# Mutating a minibinder against a Streptomycetaceae integrase

The surface covered on this Streptomycetaceae integrase was mostly beta strand and adjoining loop, with leucines and valines lying among positively charged side chains. The binder was a three-helix minibinder of 64 residues.

Target sequence: MAASNSSREVRGLTGDELLALPAVIDLDTSNRALMIGRSTGYGLAKQGQYPVKVLRLGNAYRVVTADLLKLLGLERPQAGGDQGGERSERHGLAA

Starting binder: SPKVYELQTKAEDLYRQYLASGKKDAKLKEEIKNAAKEVVKAMAPGLSDEGQKEIVADLVRDVN

Co-folded model of the target and the binder:
Amino acid sequence: MAASNSSREVRGLTGDELLALPAVIDLDTSNRALMIGRSTGYGLAKQGQYPVKVLRLGNAYRVVTADLLKLLGLERPQAGGDQGGERSERHGLAA
Amino acid sequence: SPKVYELQTKAEDLYRQYLASGKKDAKLKEEIKNAAKEVVKAMAPGLSDEGQKEIVADLVRDVN
């Protein structure tokens, strides 16, 4: 039964969860990452006031995860400790 | 970026025209899909082709 009444509460995502997001997310997921309520998030997106760029087409709203991560300070593409992670080059070929 | 803004505006305008047609203009439907591809490519150039394709498919779900 648990906490089924999370209708108005926005739950954030952990850093690990944020870094595991797909390259693009829906607005509900972006709202969770930014701790913004559903109604507020959609209103801001429609008015062009959302904190990150929102691709809108009809009823579909999409956020590029890289933009979200940059806003949240999680992305370090040029970290001094040069990560062993992959750029899109050779890694993309393995996929 | 002026390019991203222009591409996004084009996609929205096409969608608005598509709605006005009662969602019956196959040419507009195709143009919306192509416009969405351009927006995604401009907004997320680092995504793989598969990732971009999935975003486009989700964005145009209501167009189909």
């Amino acid at each position: 039964m648990a906490a089924s009444n999370s209708s108005r509460e926005v739950r954030g995502l952990t850093g690990d969860e944020l870094l595991a997001l797909p390259a693009v997310i829906d607005l509900d997921t972006s709202n969770r990452a930014l701790m913004i309520g559903r109604s507020t998030g959609y209103g801001l997106a429609k008015q062009g006031q959302y904190p990150v760029k929102v691709l809108r087409l009809g009823n579909a709203y999409r956020v590029v995860t890289a933009d979200l991560l940059k806003l949240l300070g999680l992305e370090r593409p040029q970290a001094g400790g040069d990560q062993g992670g992959e750029r899109s080059e050779r890694h993309g070929l393995a996929a | 970026s002026p390019k991203v803004y222009e591409l996004q505006t084009k996609a929205e305008d096409l969608y608005r025209q598509y709605l006005a047609s009662g969602k019956k203009d196959a040419k507009l439907k195709e143009e919306i899909k192509n416009a969405a591809k351009e927006v995604v490519k401009a907004m997320a150039p680092g995504l793989s082709d598969e990732g971009q394709k999935e975003i486009v498919a989700d964005l145009v779900r209501d167009v189909n």

None of these binders was made or assayed, so all structures and outcomes are predictions. Each variant was built on, and compared with, the best design so far, called the reference. All mutations were in the binder.

## Val63 to Ala

Changing loop residue Val63 to Ala was predicted to be harmless but no improvement, so it was not kept. Valine had only grazed target Leu57, whereas alanine rested against it, and binder Asp62 gained a salt bridge to target Arg62.

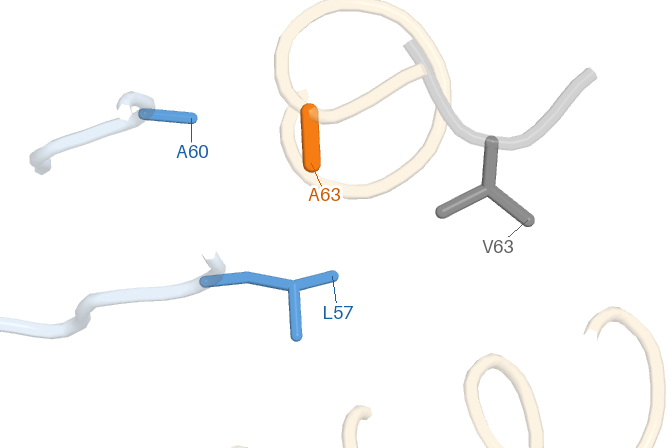
Val63 to Ala near target Leu57 and Ala60, with the old binder overlaid on the new pose (old side chain gray, new orange, target blue). These views use one predicted model apiece and draw its polar contacts as dashes; a bond that most other predictions lack is treated as absent in the text.

## Tyr15 to Gly and Asp58 to Tyr

The variant combining Tyr15 to Gly with Asp58 to Tyr scored below the reference and could not be placed reliably. In helix 1, Tyr15 had covered target Leu57 and Gly58; in helix 3, Asp58 had formed a salt bridge with target Arg62. Losing either the ring or the charge could have been responsible.

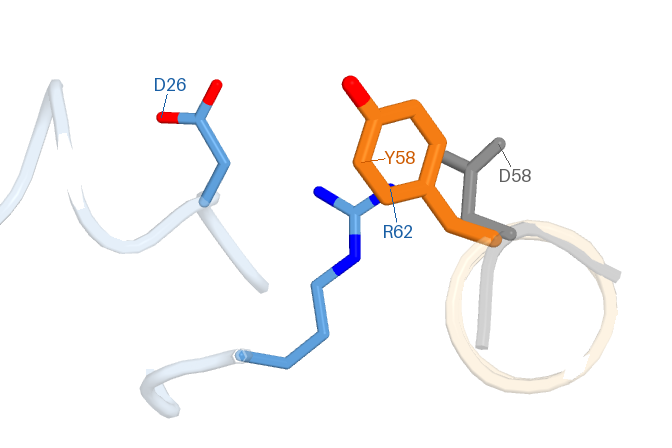
Asp58 to Tyr near target Asp26 and Arg62, overlaid on the reference pose.

## Asp62 to His

Asp62 to His, in helix 3, scored about level with the reference and was left behind. A glancing contact with target Asn59 gave way to packing against target Ala60, apparently an even trade.

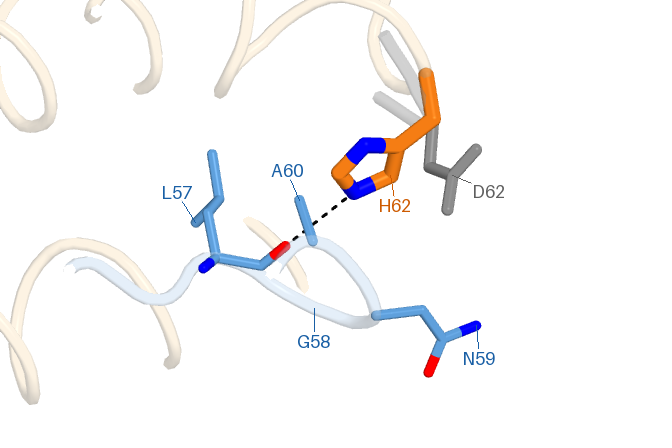
Asp62 to His beside target Asn59 and Ala60.

## Tyr5 to Gln and Leu47 to Phe

Together, Tyr5 to Gln and Leu47 to Phe were predicted to be helpful, and both were kept. Neither residue at position 5 in helix 1 touched the target consistently. In the loop, Leu47 had contacted target Ala23, while phenylalanine also reached target Val64. Binder Val60 additionally met target Leu57. The ring's wider hydrophobic coverage was a plausible cause, although this variant did not separate the mutations.

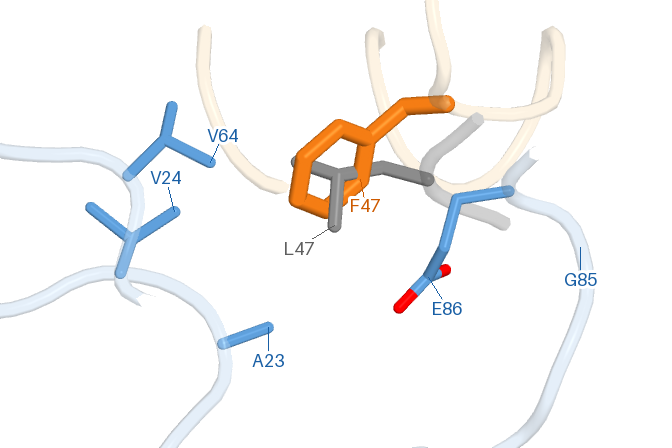
Leu47 to Phe with target Ala23, Val24 and Val64.

## Leu59 to Glu

Leu59 to Glu was far inferior by the score. From helix 3, leucine had nestled against target Leu55, Leu57 and Arg62. The variant gave no trustworthy pose, but burying a carboxylate beside leucines was probably costly, even near an arginine.

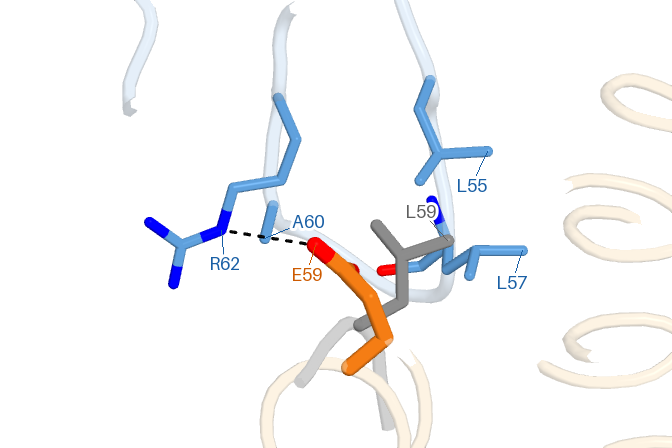
Leu59 to Glu among target Leu55, Leu57 and Arg62.

## Gln8 to Thr

With Gln8 changed to Thr, the design scored far below the reference. Glutamine had reached from helix 1 to hydrogen-bond with the backbone of target Val54 and Arg56. The variant's placement was uncertain; threonine may have been too short for those bonds, and it is also less suited to helices.

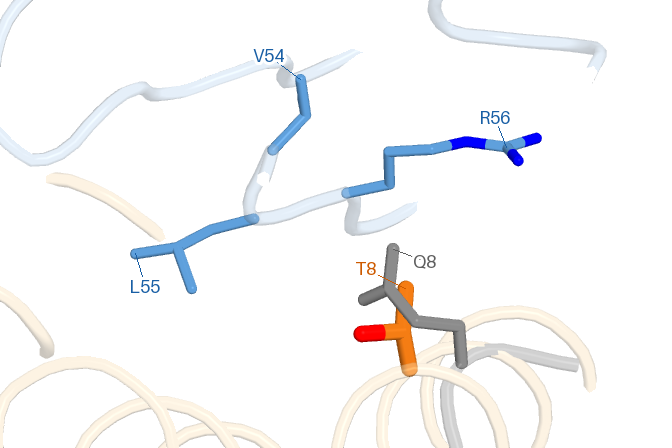
Gln8 to Thr opposite target Val54, Leu55 and Arg56.

## Met43 to Phe and Phe47 to Leu

Pairing Met43 to Phe with Phe47 to Leu was predicted to be harmful. In helix 2, Phe43 preserved methionine's contacts with target Lys53, Val54 and Leu55 and added Val64. Binder Leu47, however, lost target Val64, and binder Val60 left target Leu57. A ring at position 43 apparently could not substitute for one at 47.

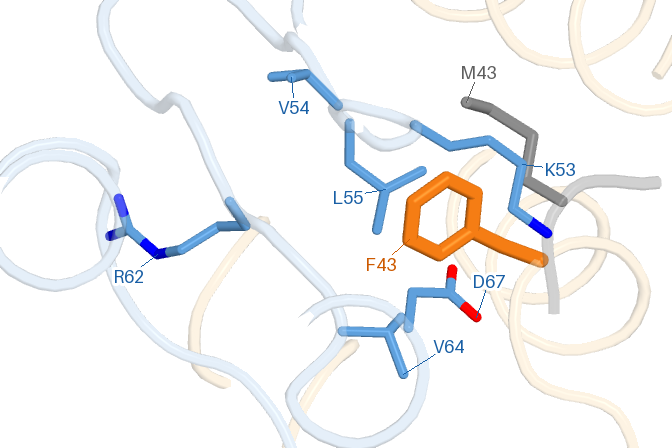
Met43 to Phe near target Lys53, Leu55 and Val64.

## Pro45 to Gln

Pro45 to Gln scored far below the reference and yielded no dependable pose. This loop proline had made no consistent target contact, so contacts did not explain the result. Its rigidity may have helped position nearby binder Phe47.

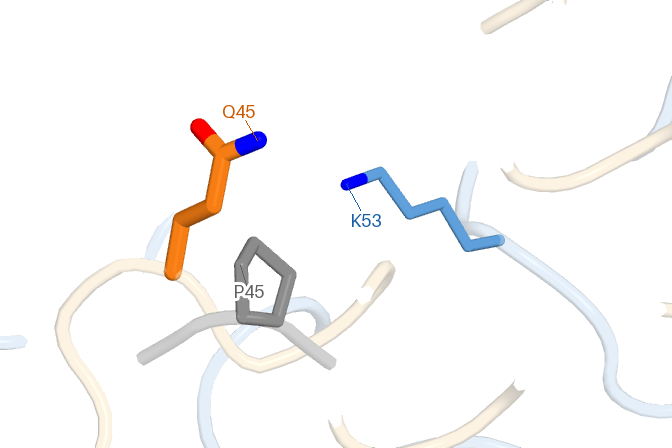
Pro45 to Gln with target Lys53.

## Val63 to Ala, with Gln5 and Phe47 present

On this background, Val63 to Ala was superior by the score and joined the reference. Alanine again settled against target Leu57. Binder Leu59 and Asp62 gained packing on target Ala60, and Asp62 on target Arg62, while binder Gln8, Asp58 and Val60 gave up some contact. The smaller side chain may have let helix 3 reseat, with a benefit that depended on the intervening mutations.

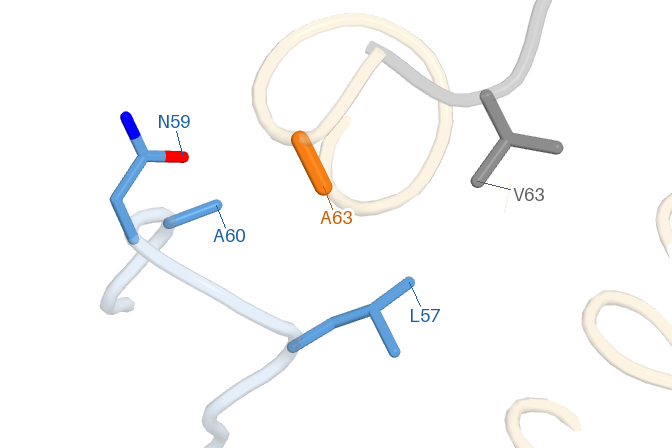
Val63 to Ala near target Leu57, Asn59 and Ala60, with the old binder overlaid on the new pose.

## Glu12 to Gln

Glu12 to Gln, in helix 1, scored above the reference and was carried forward. Glutamate had hydrogen-bonded to the backbone of target Leu57 and Gly58. Glutamine kept the Gly58 bond and the packing against Leu57, and binder Gln8 regained its bond to the backbone of target Arg56. A neutral amide, able to donate and accept hydrogen bonds, probably suited this exposed backbone better.

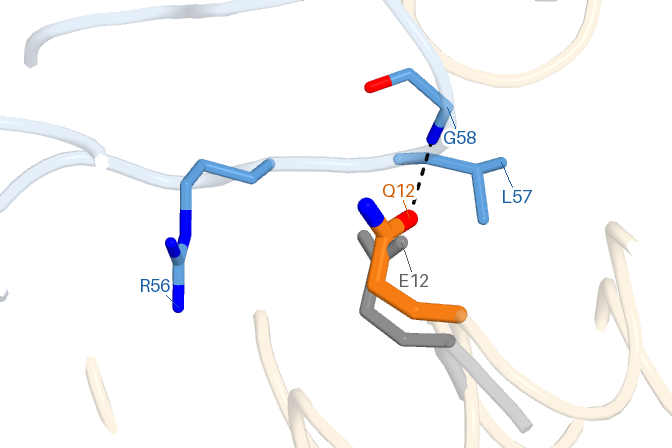
Glu12 to Gln along target Arg56, Leu57 and Gly58.

## Phe47 to Pro and Asp62 to Glu

Phe47 to Pro plus Asp62 to Glu was predicted to be very harmful, and the complex could not be modelled confidently. Phenylalanine had covered target Ala23, Val24 and Val64, while aspartate had paired with target Arg62. Since glutamate preserved the charge, the lost ring was the likelier cause, though it was not isolated.

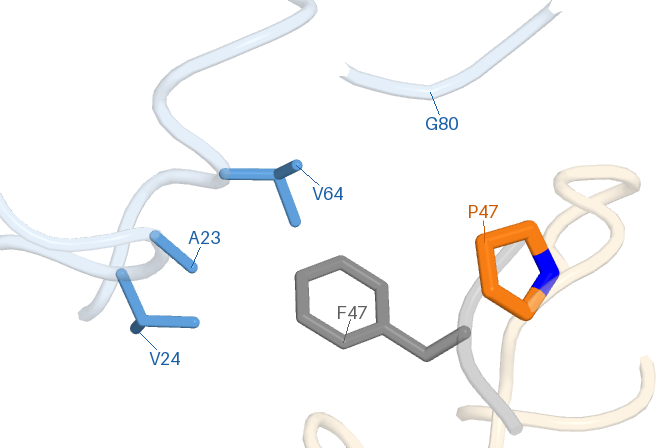
Phe47 to Pro near target Ala23, Val24 and Val64, overlaid on the reference pose.

## Pro45 to Glu and Leu59 to Ile

By the score, Pro45 to Glu with Leu59 to Ile was far inferior. Leucine had touched target Leu55, Leu57, Ala60 and Arg62, and no reliable arrangement emerged for the variant. Isoleucine's branching may have fitted poorly, but replacing the proline alone had already caused a large drop.

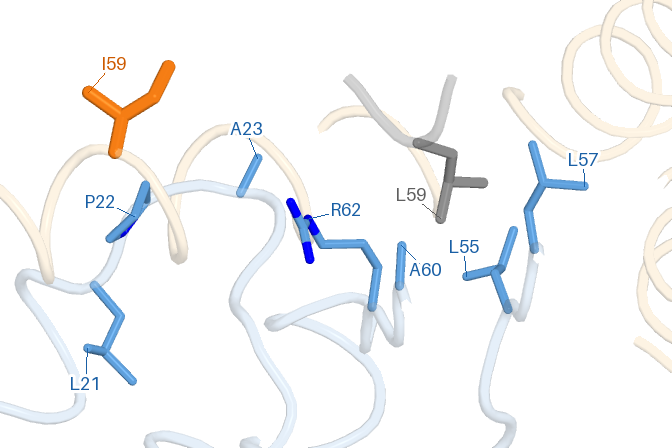
Leu59 to Ile near target Leu55, Leu57 and Arg62, overlaid on the reference pose.

## Met43 to Val and Asp62 to Asn

The variant carrying Met43 to Val and Asp62 to Asn scored above the reference and replaced it. Valine still met target Lys53 and Leu55, without methionine's Val54 contact or backbone bond to Lys53. Asparagine lost the salt bridge to target Arg62 and only skimmed the surface, and binder Gln8 lost its bond to target Val54. Meanwhile, binder Ala63 gained a backbone-to-backbone hydrogen bond with target Asn59. That may have offset the losses, but neither mutation could be credited alone.

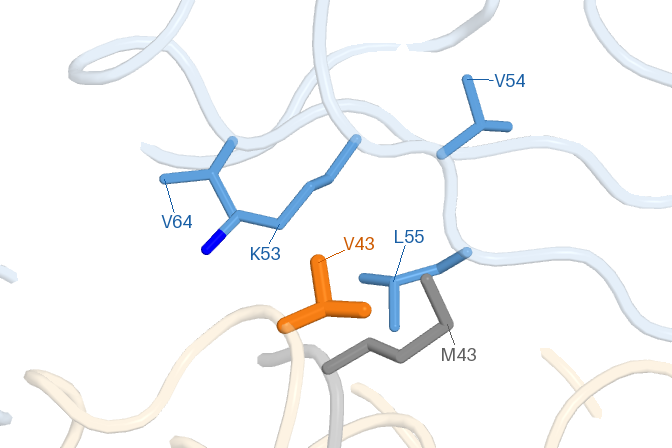
Met43 to Val beside target Lys53, Val54 and Leu55.

## Phe47 to Leu

Reverting Phe47 to Leu by itself scored far below the reference. The ring had spanned target Ala23, Val24, Val64 and Asp82, whereas leucine held no lasting contact. This isolated the value of phenylalanine, probably its breadth over a largely hydrophobic patch.

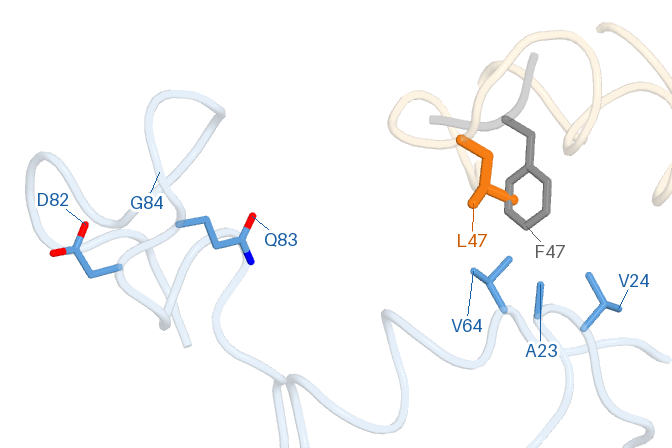
Phe47 to Leu with target Ala23, Val24, Val64 and Asp82.

## Ile32 to Trp

Ile32 to Trp, in helix 2, was predicted to be strongly harmful. Both side chains touched target Leu57, but binder Gln12 and Tyr15 lost their packing against it, suggesting that the bulky indole crowded them out. New contacts from binder Ala36 to target Leu57 and binder Gln8 to target Val54 did not compensate.

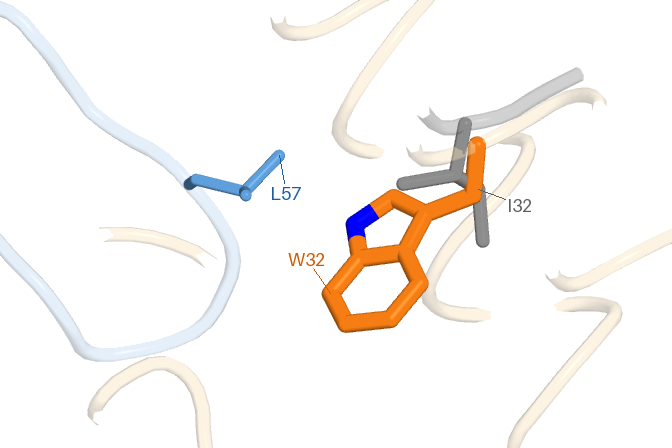
Ile32 to Trp beside target Leu57.

## Val60 to Phe and Ala63 to Tyr

Combining Val60 to Phe and Ala63 to Tyr gave a variant far inferior by the score, with no convincing pose. Both small residues had lain against target Leu57, and alanine's backbone had bonded to target Asn59. There was probably too little room for one or both rings.

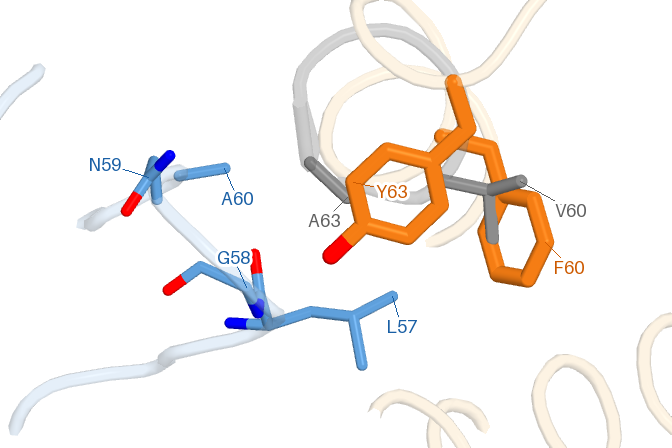
Val60 to Phe and Ala63 to Tyr near target Leu57 and Asn59, overlaid on the reference pose.

## Gln5 to Lys

Gln5 to Lys was predicted to be neutral, so glutamine stayed. Its hydrogen bond to the backbone of target Gly48 became a packing contact, suggesting that the bond was dispensable.

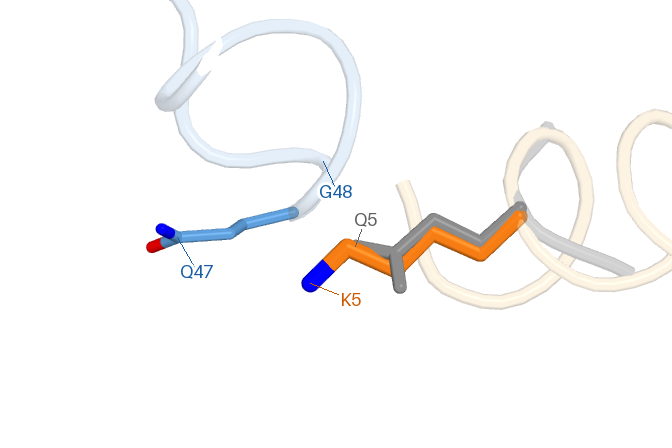
Gln5 to Lys near target Gln47 and Gly48.

## The resulting design

The best design scored far above the start and had a confidently predicted interface. It carried Tyr5 to Gln, Glu12 to Gln, Met43 to Val, Leu47 to Phe, Asp62 to Asn and Val63 to Ala.

Final binder: SPKVQELQTKAQDLYRQYLASGKKDAKLKEEIKNAAKEVVKAVAPGFSDEGQKEIVADLVRNAN

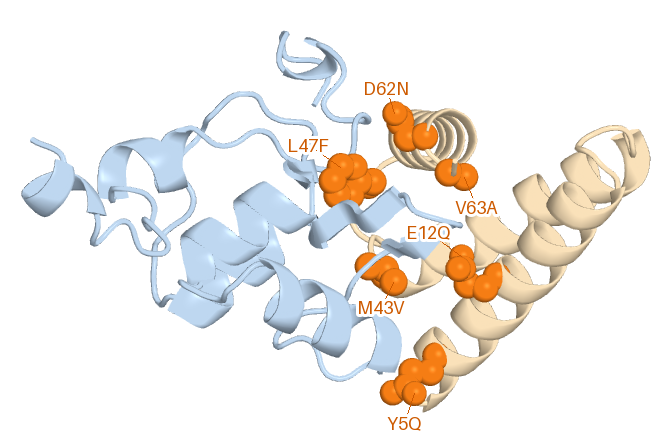
The final complex, with the target pale blue, the binder pale orange and the mutated side chains as orange spheres.

## What this target wants from a binder

The predictions favored close hydrophobic packing over target Leu55 and Leu57, supplied by binder Leu59, Tyr15 and compact residues at positions 32, 39, 40, 43, 60 and 63. They also favored phenylalanine at binder position 47, over target Ala23, Val24 and Val64, and proline at position 45 in the same loop.

For polar contacts, they favored glutamines at binder positions 8 and 12, bonding to the backbone of target Arg56 and Gly58. Binder Asp58 retained its salt bridge to target Arg62, though it was never mutated alone, while binder positions 5 and 62 tolerated some variety.

The predictions argued against a negative charge at binder position 59, a short branched residue at 8, and losing either the ring at 47 or the proline at 45. They also disfavored adding large aromatics around target Leu57, whether at binder position 32 or at 60 and 63 together.